Fitting a minibinder to the surface of an Aliivibrio beta-barrel

The binder covers a patch of strands and loops on an outer membrane protein beta-barrel domain-containing protein from Aliivibrio. This surface offers aromatic rings, methionines and prolines, mixed with polar groups. All structures and binding changes here are computed predictions, not measurements.

The target sequence: MKRLLPLLLLGATASAQATDTLHQIYIQPSLANLKIDGSHGSALMTQVGYNYHFAPMIAMDLSYYMTASMNDIAMDNDKASATGATIAAKMYFPMSYYGSFYGKFGLNRTNVEYQYKEGNQTLKQEAVSTKPYVAVGTVMKLFPSVTFNVEYQYMPLASDDYISSIGAGVNFMF

The starting binder, 63 residues with three helices: EKKLTKRELVERIQFIPMDEFPEKFEELLELVEDYYKDKGDYFEYELAEFSLYFKFFFYFFLL

Co-folded model of the target and the binder:
């Protein structure tokens, strides 16, 4: 029965030599501020994503997000929500032994759905845009394969519209 | 002691105090070089090396 330990050590060594890649998946709830057609609102946003490390400190970030319907702070006649997908380059910068900061720069493709009333009917419109976006954040170690991040994100949309958000997430490395 | 996994290399580079990074820059370059010398991944090595130089000059210009 004691022979299993040497085999496990060999297996672990072989696995380490066979895995030259580093991946992450994350979920990141955020509070978003939306400016849509001159109206401002806030909404809860959920973003899930994936990181692939091209190099130790440079990763590709792919994500998908959705917002709840925004609450119009100034007016309350219309509702808007957004969904979208992003691709970005993410670079980490040293900060401390237990945390670092990062920047993201990439593209965001967004579908904004409007709802408004006209008479007794609720009508819907959709608008799609693809624009560059940026994000900055910090990341902290929680456990050996788990980190916590806080991120600010700015995503221009069509015209003068935008989504900005601040959120926090959990990242799982593998 | 230079046979790190990519995760260990990331931890060594990503989680260094800001004020220690310039002092350890050459050590980190050696770690990256040693990690990639037996791998044959020329493109990934160039990116890793570029990212270290970029960060070094980033902190240099902050001063």
């Amino acid at each position: 029965m004691k022979r299993l330990l040497p085999l496990l050590l060999l297996g672990a060594t072989a696995s380490a030599q066979a895995t030259d890649t580093l991946h992450q998946i994350y979920i990141q709830p955020s509070l978003a501020n939306l400016k849509i057609d001159g109206s401002h609102g806030s909404a809860l946003m959920t973003q899930v994503g994936y990181n692939y490390h091209f190099a130790p400190m440079i990763a590709m970030d792919l994500s998908y997000y959705m917002t709840a319907s925004m609450n119009d702070i100034a007016m309350d006649n219309d509702k808007a929500s957004a969904t979208g997908a992003t691709i970005a380059a993410k670079m980490y910068f040293p900060m401390s032994y237990y945390g670092s900061f990062y920047g993201k720069f990439g593209l965001n493709r967004t579908n904004v759905e409007y709802q408004y009333k006209e008479g007794n009917q609720t009508l819907k419109q959709e608008a799609v845009s693809t624009k560059p976006y940026v994000a900055v954040g910090t990341v902290m170690k929680l456990f050996p394969s788990v980190t916590f991040n806080v991120e600010y994100q700015y995503m221009p949309l069509a015209s003068d519209d935008y989504i900005s958000s601040i959120g926090a997430g959990v990242n799982f490395m593998f | 002691e230079k046979k790190l996994t990519k995760r260990e290399l990331v931890e060594r580079i990503q989680f260094i105090p800001m004020d220690e990074f310039p002092e350890k820059f050459e050590e980190l370059l050696e770690l990256v070089e040693d990690y990639y010398k037996d791998k044959g991944d020329y493109f990934e090595y160039e990116l890793a090396e570029f990212s270290l130089y970029f960060k070094f000059f980033f902190y240099f210009f902050l001063l």

Each trial alters the current lead, the best design so far, and its swaps carry forward only if the prediction improves.

Does tyrosine in place of the binder's Gln14, with leucine in place of Phe58, damage binding? Gln14, in the first helix, touches target Tyr92 and hydrogen-bonds to Ser100; Phe58, in the third, rests on target Phe93. It does: predicted binding suffers, and no reliable pose emerges. Losing either a polar bond or ring-to-ring packing could be responsible.

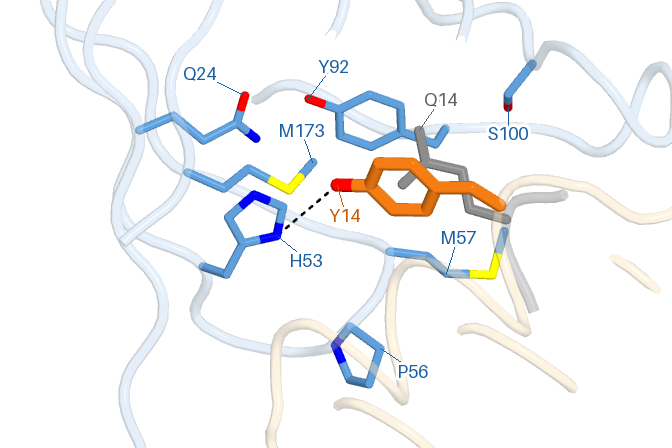
Tyrosine (orange) in place of Gln14 (gray), with target residues including Met57, Tyr92 and Ser100 in blue. These views use one predicted model apiece and draw its polar contacts as dashes; the text follows the consensus of the predictions, so the two can differ.

Is leucine in place of Glu20, with threonine in place of Ala48, deleterious? Glu20, in the second helix, hydrogen-bonds to target Tyr97, and Ala48, in the third, sits against target Pro56. Yes, the pair is predicted to be deleterious, leaving the binder's placement uncertain. Leucine cannot make that bond, and branched threonine may crowd the proline.

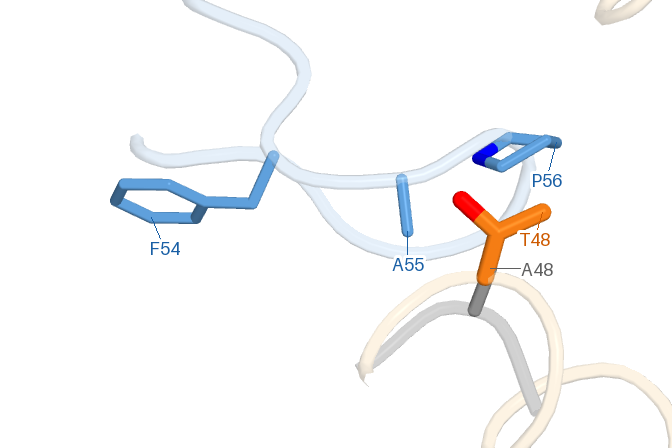
Threonine in place of Ala48, beside target Phe54, Ala55 and Pro56.

Is a variant with phenylalanine in place of Tyr35 and asparagine in place of Phe58 worth synthesizing for tighter binding? Tyr35, in the second helix, grazes target Asp20, while Phe58 meets target Phe93. No, it is expected to bind worse, and its pose is unresolved. Small, polar asparagine seems a poor partner for a ring, though either swap could be at fault.

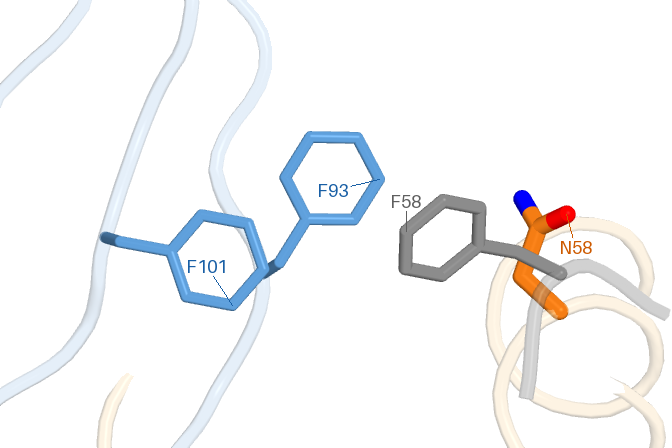
Asparagine in place of Phe58, near target Phe93 and Phe101.

How do valine in place of Phe15 and glycine in place of Tyr36 affect recognition? Phe15, in the loop after the first helix, lies across target Tyr97, Tyr98, Gly99, Ser100 and Lys141; Tyr36, in the second helix, brushes target Ala55 and Pro56. Predicted recognition suffers, with no dependable pose. Valine may cover too little surface, and glycine may loosen the helix.

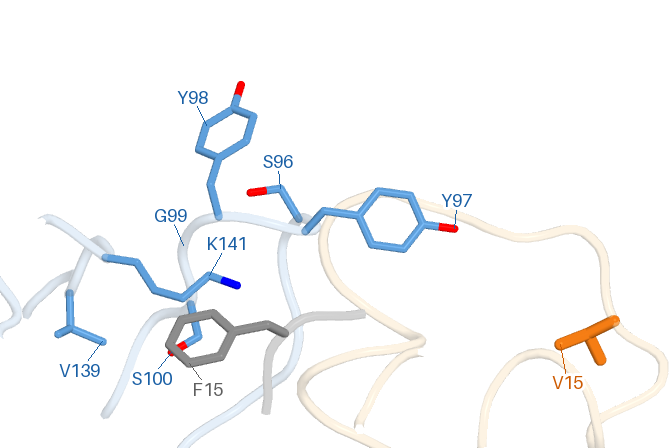
Valine in place of Phe15, overlaid on the earlier pose, with target Tyr97, Tyr98 and Lys141.

Is asparagine in place of Ile16 bad news? This loop residue hydrogen-bonds, backbone to backbone, with target Met95 and Ser96. Yes, modelled binding suffers here, and the binder finds no convincing position. Asparagine has the same backbone groups, so the contacts do not explain the loss.

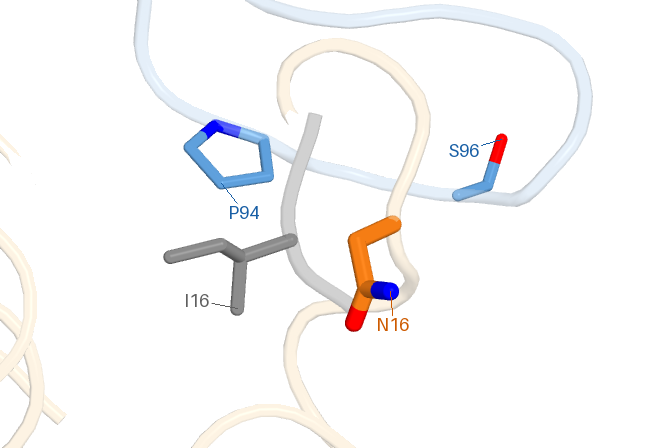
Asparagine in place of Ile16, beside target Pro94 and Ser96.

Should methionine in place of Pro17, which nestles against target Ser96 and Tyr97, enhance or reduce affinity? It is expected to reduce it, and the new contacts are uncertain. Proline restricts the backbone, so it may hold the binder's loop in a shape that fits the target.

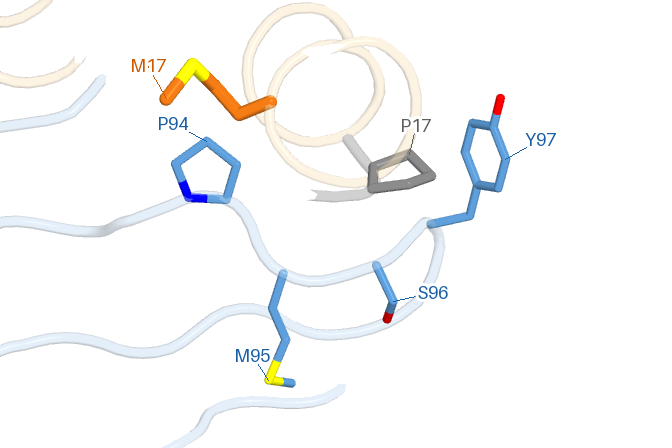
Methionine in place of Pro17, overlaid on the earlier pose, with target Ser96 and Tyr97.

Does isoleucine in place of Phe15, the ring spanning target Tyr97 through Ser100 and Lys141, damage binding? It does: computed binding falls, without a trustworthy pose. This swap stands alone, suggesting that a branched hydrophobic side chain cannot replace a broad, flat ring here.

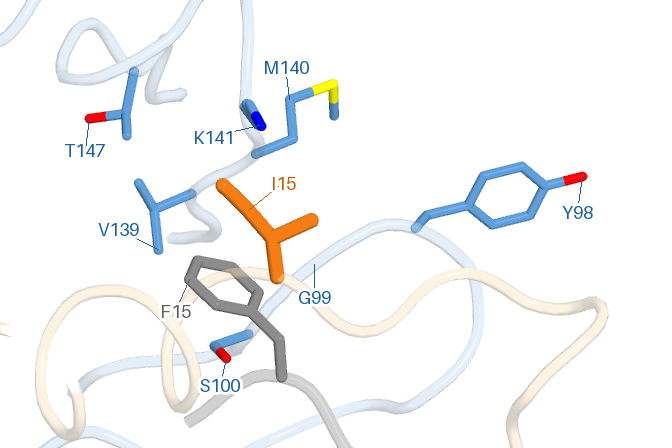
Isoleucine in place of Phe15, near target Tyr98, Gly99, Ser100 and Lys141.

Is phenylalanine in place of Glu20, the hydrogen-bond partner of target Tyr97, deleterious? Yes, it is predicted to be, and the docking becomes doubtful. Like leucine, phenylalanine has no side-chain oxygen to accept a hydrogen bond, which may be what this position needs.

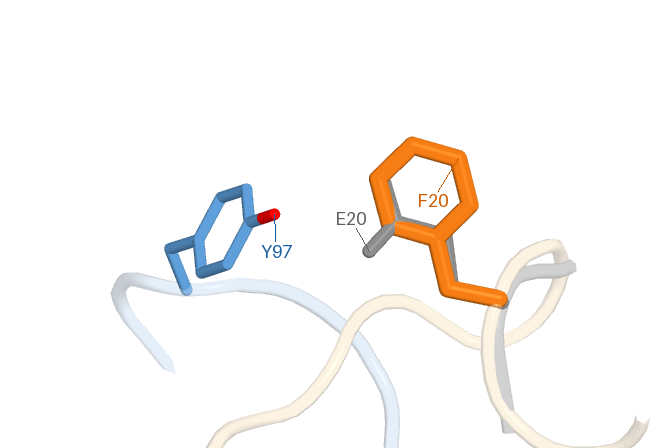
Phenylalanine in place of Glu20, beside target Tyr97.

Is asparagine in place of Phe21, a second-helix residue lying on target Pro94, worth making? No, the prediction is weaker binding, with no settled pose. Aromatic faces sit well against proline rings, and a small amide probably cannot supply that cover.

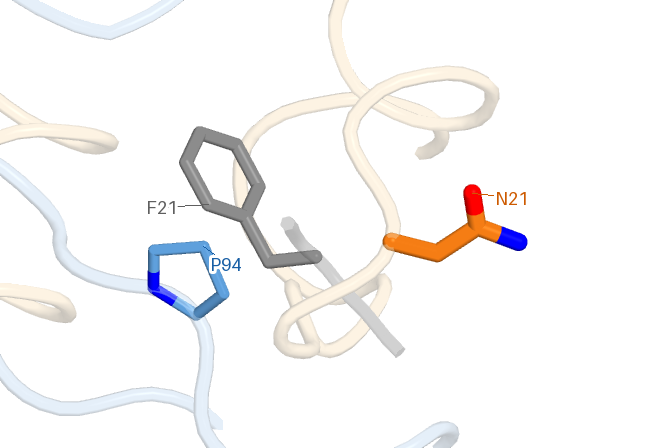
Asparagine in place of Phe21, overlaid on the earlier pose, with target Pro94.

What happens to recognition with glutamate in place of Val10 and phenylalanine in place of Ile13? In the first helix, Val10 touches target Leu22 and Pro56, and Ile13 touches target Met57. Predicted recognition looks essentially the same, so neither is kept. Glu10 retains its neighbours and hydrogen-bonds to the backbone of target Met57, while Phe13 also reaches Pro56. Losses elsewhere, including the bond from binder Lys55 to target Tyr92, may offset these gains.

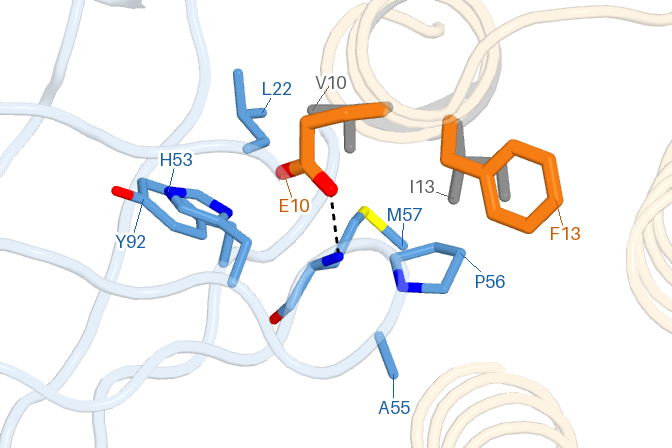
Glutamate in place of Val10 and phenylalanine in place of Ile13, with target Leu22, Pro56 and Met57.

Is arginine in place of Tyr36, which only skims target Ala55 and Pro56, bad news? Yes, modelled binding suffers, and the binder cannot be placed with confidence. A charge may be unwelcome beside these nonpolar residues, though such light contact is thin evidence.

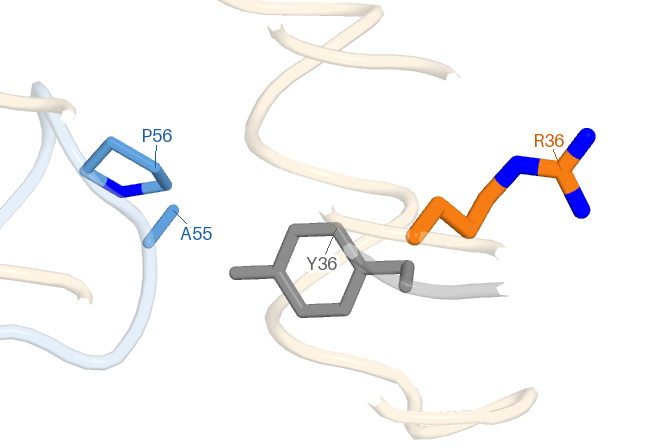
Arginine in place of Tyr36, near target Ala55 and Pro56.

Should arginine in place of Lys39, with aspartate in place of Lys55, enhance or reduce affinity? Lys39, in the second helix, scarcely reaches target Asp20. Lys55, in the third, lies against target Met57, Phe93 and Pro94 and hydrogen-bonds to the backbone of Tyr92. The pair is expected to enhance affinity greatly, and this variant becomes the current lead. Arg39 forms a salt bridge with Asp20, Asp55 keeps only Phe93 and Pro94, and binder Leu47 gains target Ile58. Arginine's reach may secure the bridge, or the shorter aspartate may let its helix settle; neither swap is tested alone.

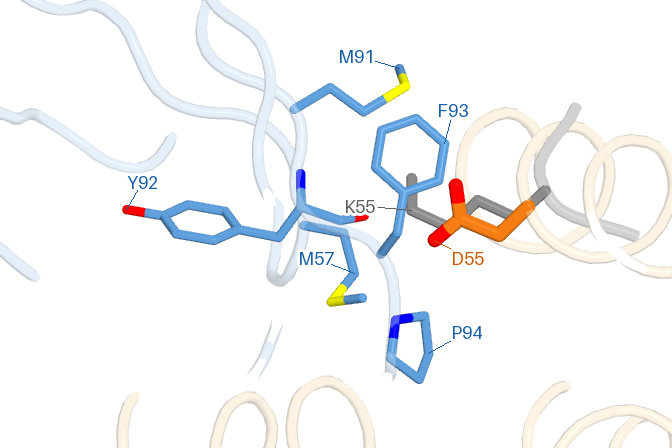
Aspartate in place of Lys55, with target Met57, Tyr92, Phe93 and Pro94.

Does tyrosine in place of Arg7, with glutamine in place of Leu9, damage binding? In the first helix, Arg7 hydrogen-bonds to target Ser145 and touches Met173, while Leu9 rests on target Pro56. It does: predicted binding suffers. Both replacements keep those neighbours, with Tyr7 bonding to the serine's backbone, but binder Glu44 loses target Phe54 and Ala55. A shift in how the binder sits may be the cost.

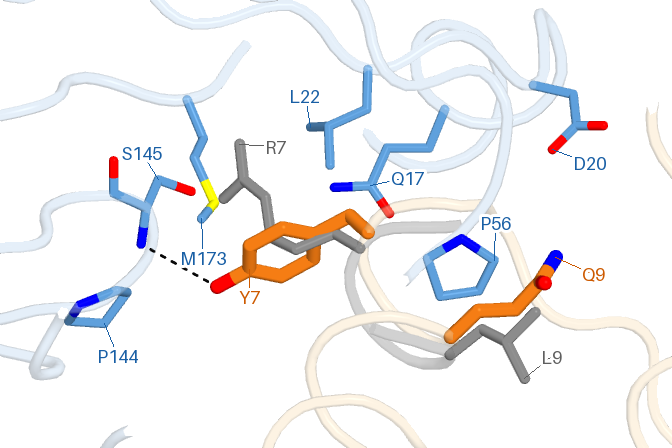
Tyrosine in place of Arg7 and glutamine in place of Leu9, with target Pro56, Ser145 and Met173.

Is histidine in place of Arg7, with phenylalanine in place of Gln14, deleterious? Arg7 meets target Ser145 and Met173, and Gln14 now touches target Met57, Tyr92 and Ser100. Yes, the predicted loss is large. His7 adds target Leu22 but drops the hydrogen bond to Ser145, Phe14 loses Ser100, and the salt bridge from binder Glu11 to target Lys141 disappears. The rings apparently fail to make up for these polar links.

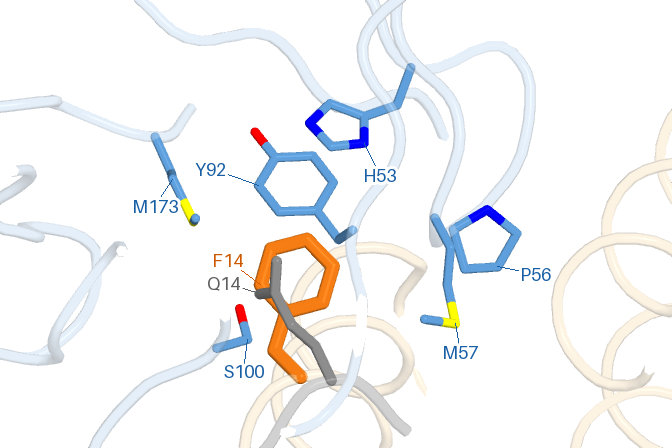
Phenylalanine in place of Gln14, near target Met57, Tyr92 and Ser100.

Is threonine in place of Ile16, with valine in place of the binder's Phe54, worth synthesizing? Ile16 pairs with the backbone of target Met95 and Ser96, and Phe54, in the third helix, covers target Met91 and Phe93. No, it is expected to bind worse. Thr16 makes only glancing contact, without the backbone bonds, and Val54 reaches Met91 alone. Either loss could weaken the hold on this strand.

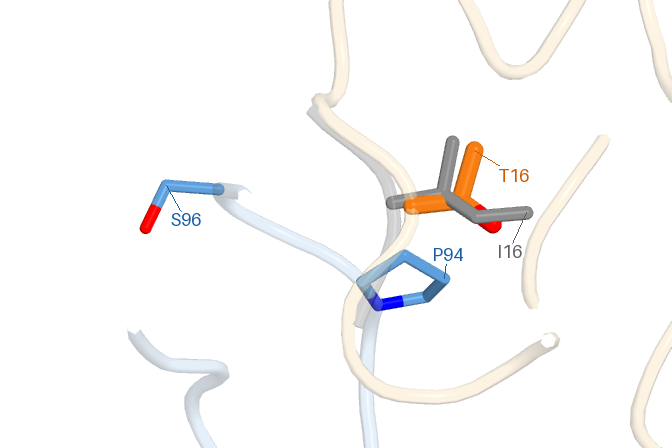
Threonine in place of Ile16, beside target Pro94 and Ser96.

How does recognition respond to histidine in place of Lys6 and leucine in place of Gln14? Lys6, in the first helix, hydrogen-bonds with target Asp20 and His53 and touches Leu22; Gln14 meets target Met57, Tyr92 and Ser100. Computed recognition suffers, despite added packing elsewhere. His6 trades those bonds for one to the backbone of Leu22, and Leu14 loses Ser100. The bridge from binder Glu11 to target Lys141 vanishes again, hinting that glutamine helps organize this polar corner.

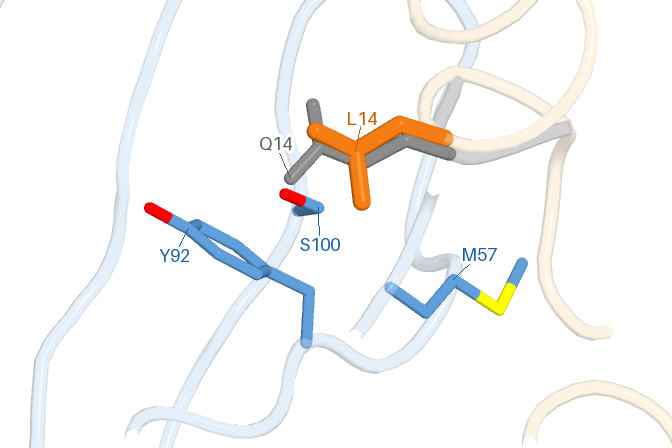
Leucine in place of Gln14, with target Met57, Tyr92 and Ser100.

Is valine in place of Ile13, with asparagine in place of Ile16, bad news? Ile13 leans on target Met57, and Ile16 bonds to the backbone of target Met95 and Ser96. No, it is good news: predicted binding rises, and both swaps join the current lead. Val13 touches Pro56 as well as Met57, Asn16 preserves the backbone bonds, and binder Ser51 gains Met57. The smaller valine may allow a closer fit. Since asparagine alone fares worse in the starting design, its effect may depend on the surrounding swaps, or valine may outweigh it.

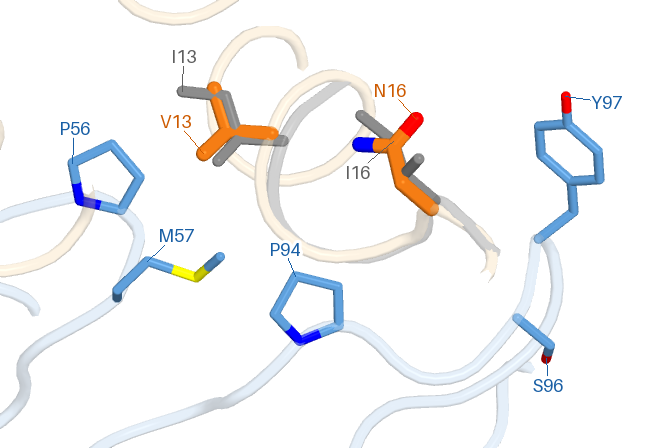
Asparagine in place of Ile16 and valine in place of Ile13, with target Pro56, Met57, Pro94 and Ser96.

Should histidine in place of Leu47, with leucine in place of Ala48, enhance or reduce affinity? In the third helix, Leu47 sits on target Phe54 and Ile58, and Ala48 grazes target Ala55 and Pro56. A large reduction is expected, and no credible pose remains. Histidine may be too polar for this greasy patch, and leucine, like threonine earlier, may be too bulky at position 48.

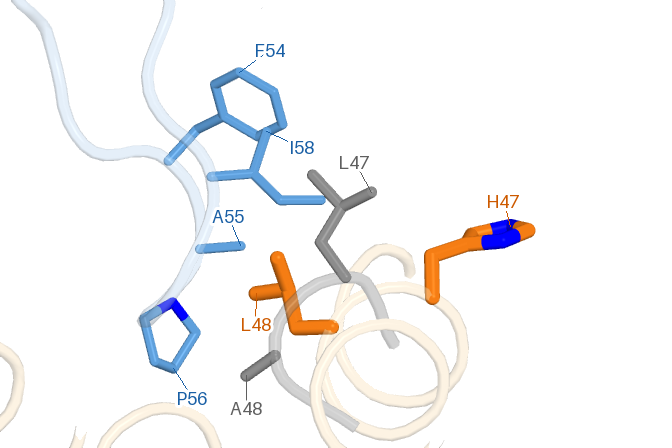
Histidine in place of Leu47 and leucine in place of Ala48, with target Phe54, Ala55, Pro56 and Ile58.

Does phenylalanine in place of Tyr36, which lightly brushes target Phe54, Ala55 and Pro56, damage binding? It does not: predicted binding improves, and the swap is kept. Phe36 settles on Pro56, and binder Leu52 gains target Met57. Removing the hydroxyl while keeping the ring probably suits this nonpolar spot, consistent with the poorer arginine and glycine variants.

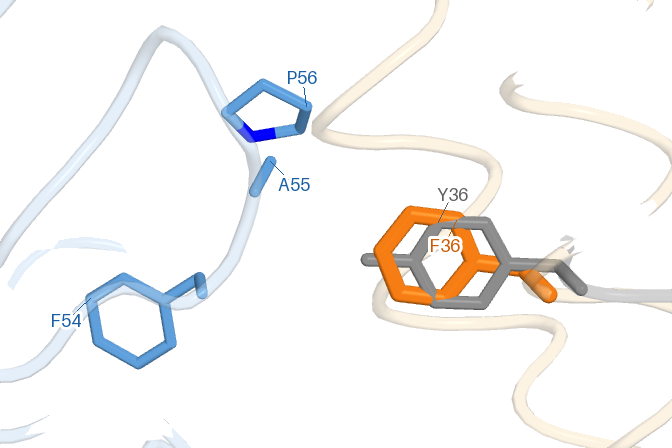
Phenylalanine in place of Tyr36, with the old binder overlaid on the new pose, near target Phe54, Ala55 and Pro56.

The best design overall carries Val13, Asn16, Phe36, Arg39 and Asp55. Its interface is modelled with confidence, and it is predicted to bind far better than the starting design.

Its sequence: EKKLTKRELVERVQFNPMDEFPEKFEELLELVEDYFKDRGDYFEYELAEFSLYFDFFFYFFLL

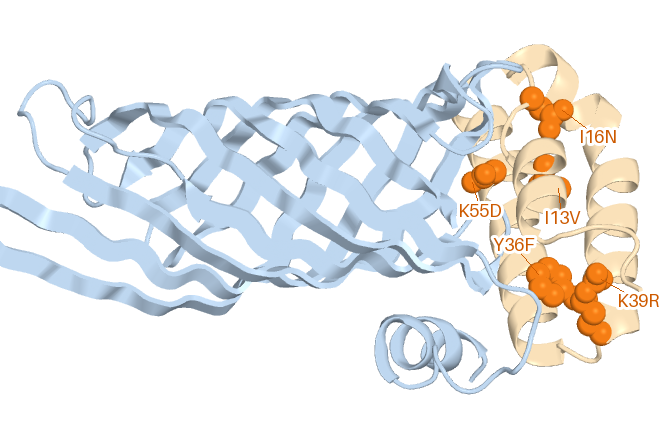
The whole final complex, with the target pale blue, the binder pale orange and the side chains that differ from the start as orange spheres.

What, then, does this target want? Along its stretch from Met91 to Ser100, the predictions favor aromatic cover and backbone pairing. Single swaps support the binder's Phe15 across the target loop, Phe21 on target Pro94, a rigid Pro17 and a hydrogen-bonding Glu20 beside target Tyr97. Binder positions 16 and 18 supply the backbone bonds. Evidence for the binder's Phe54 and Phe58, both on target Phe93, comes only from paired swaps.

Around target Pro56 and Met57, the predictions favor well-sized nonpolar side chains on the binder: phenylalanine at 36 and, less certainly, valine at 13, leucine at 47 and alanine at 48. Elsewhere they favor keeping the polar links from binder Lys6, Arg7, Glu11 and Gln14 to target Asp20, Ser145, Lys141 and Ser100, respectively. Binder Arg39 and Asp55 together bring the largest predicted gain, although the arginine's salt bridge is not among the final contacts.

The predictions disfavor shrinking the binder's interface rings, putting hydrophobic side chains at 14 or 20, placing arginine at 36, or adding polarity and bulk at 47 and 48.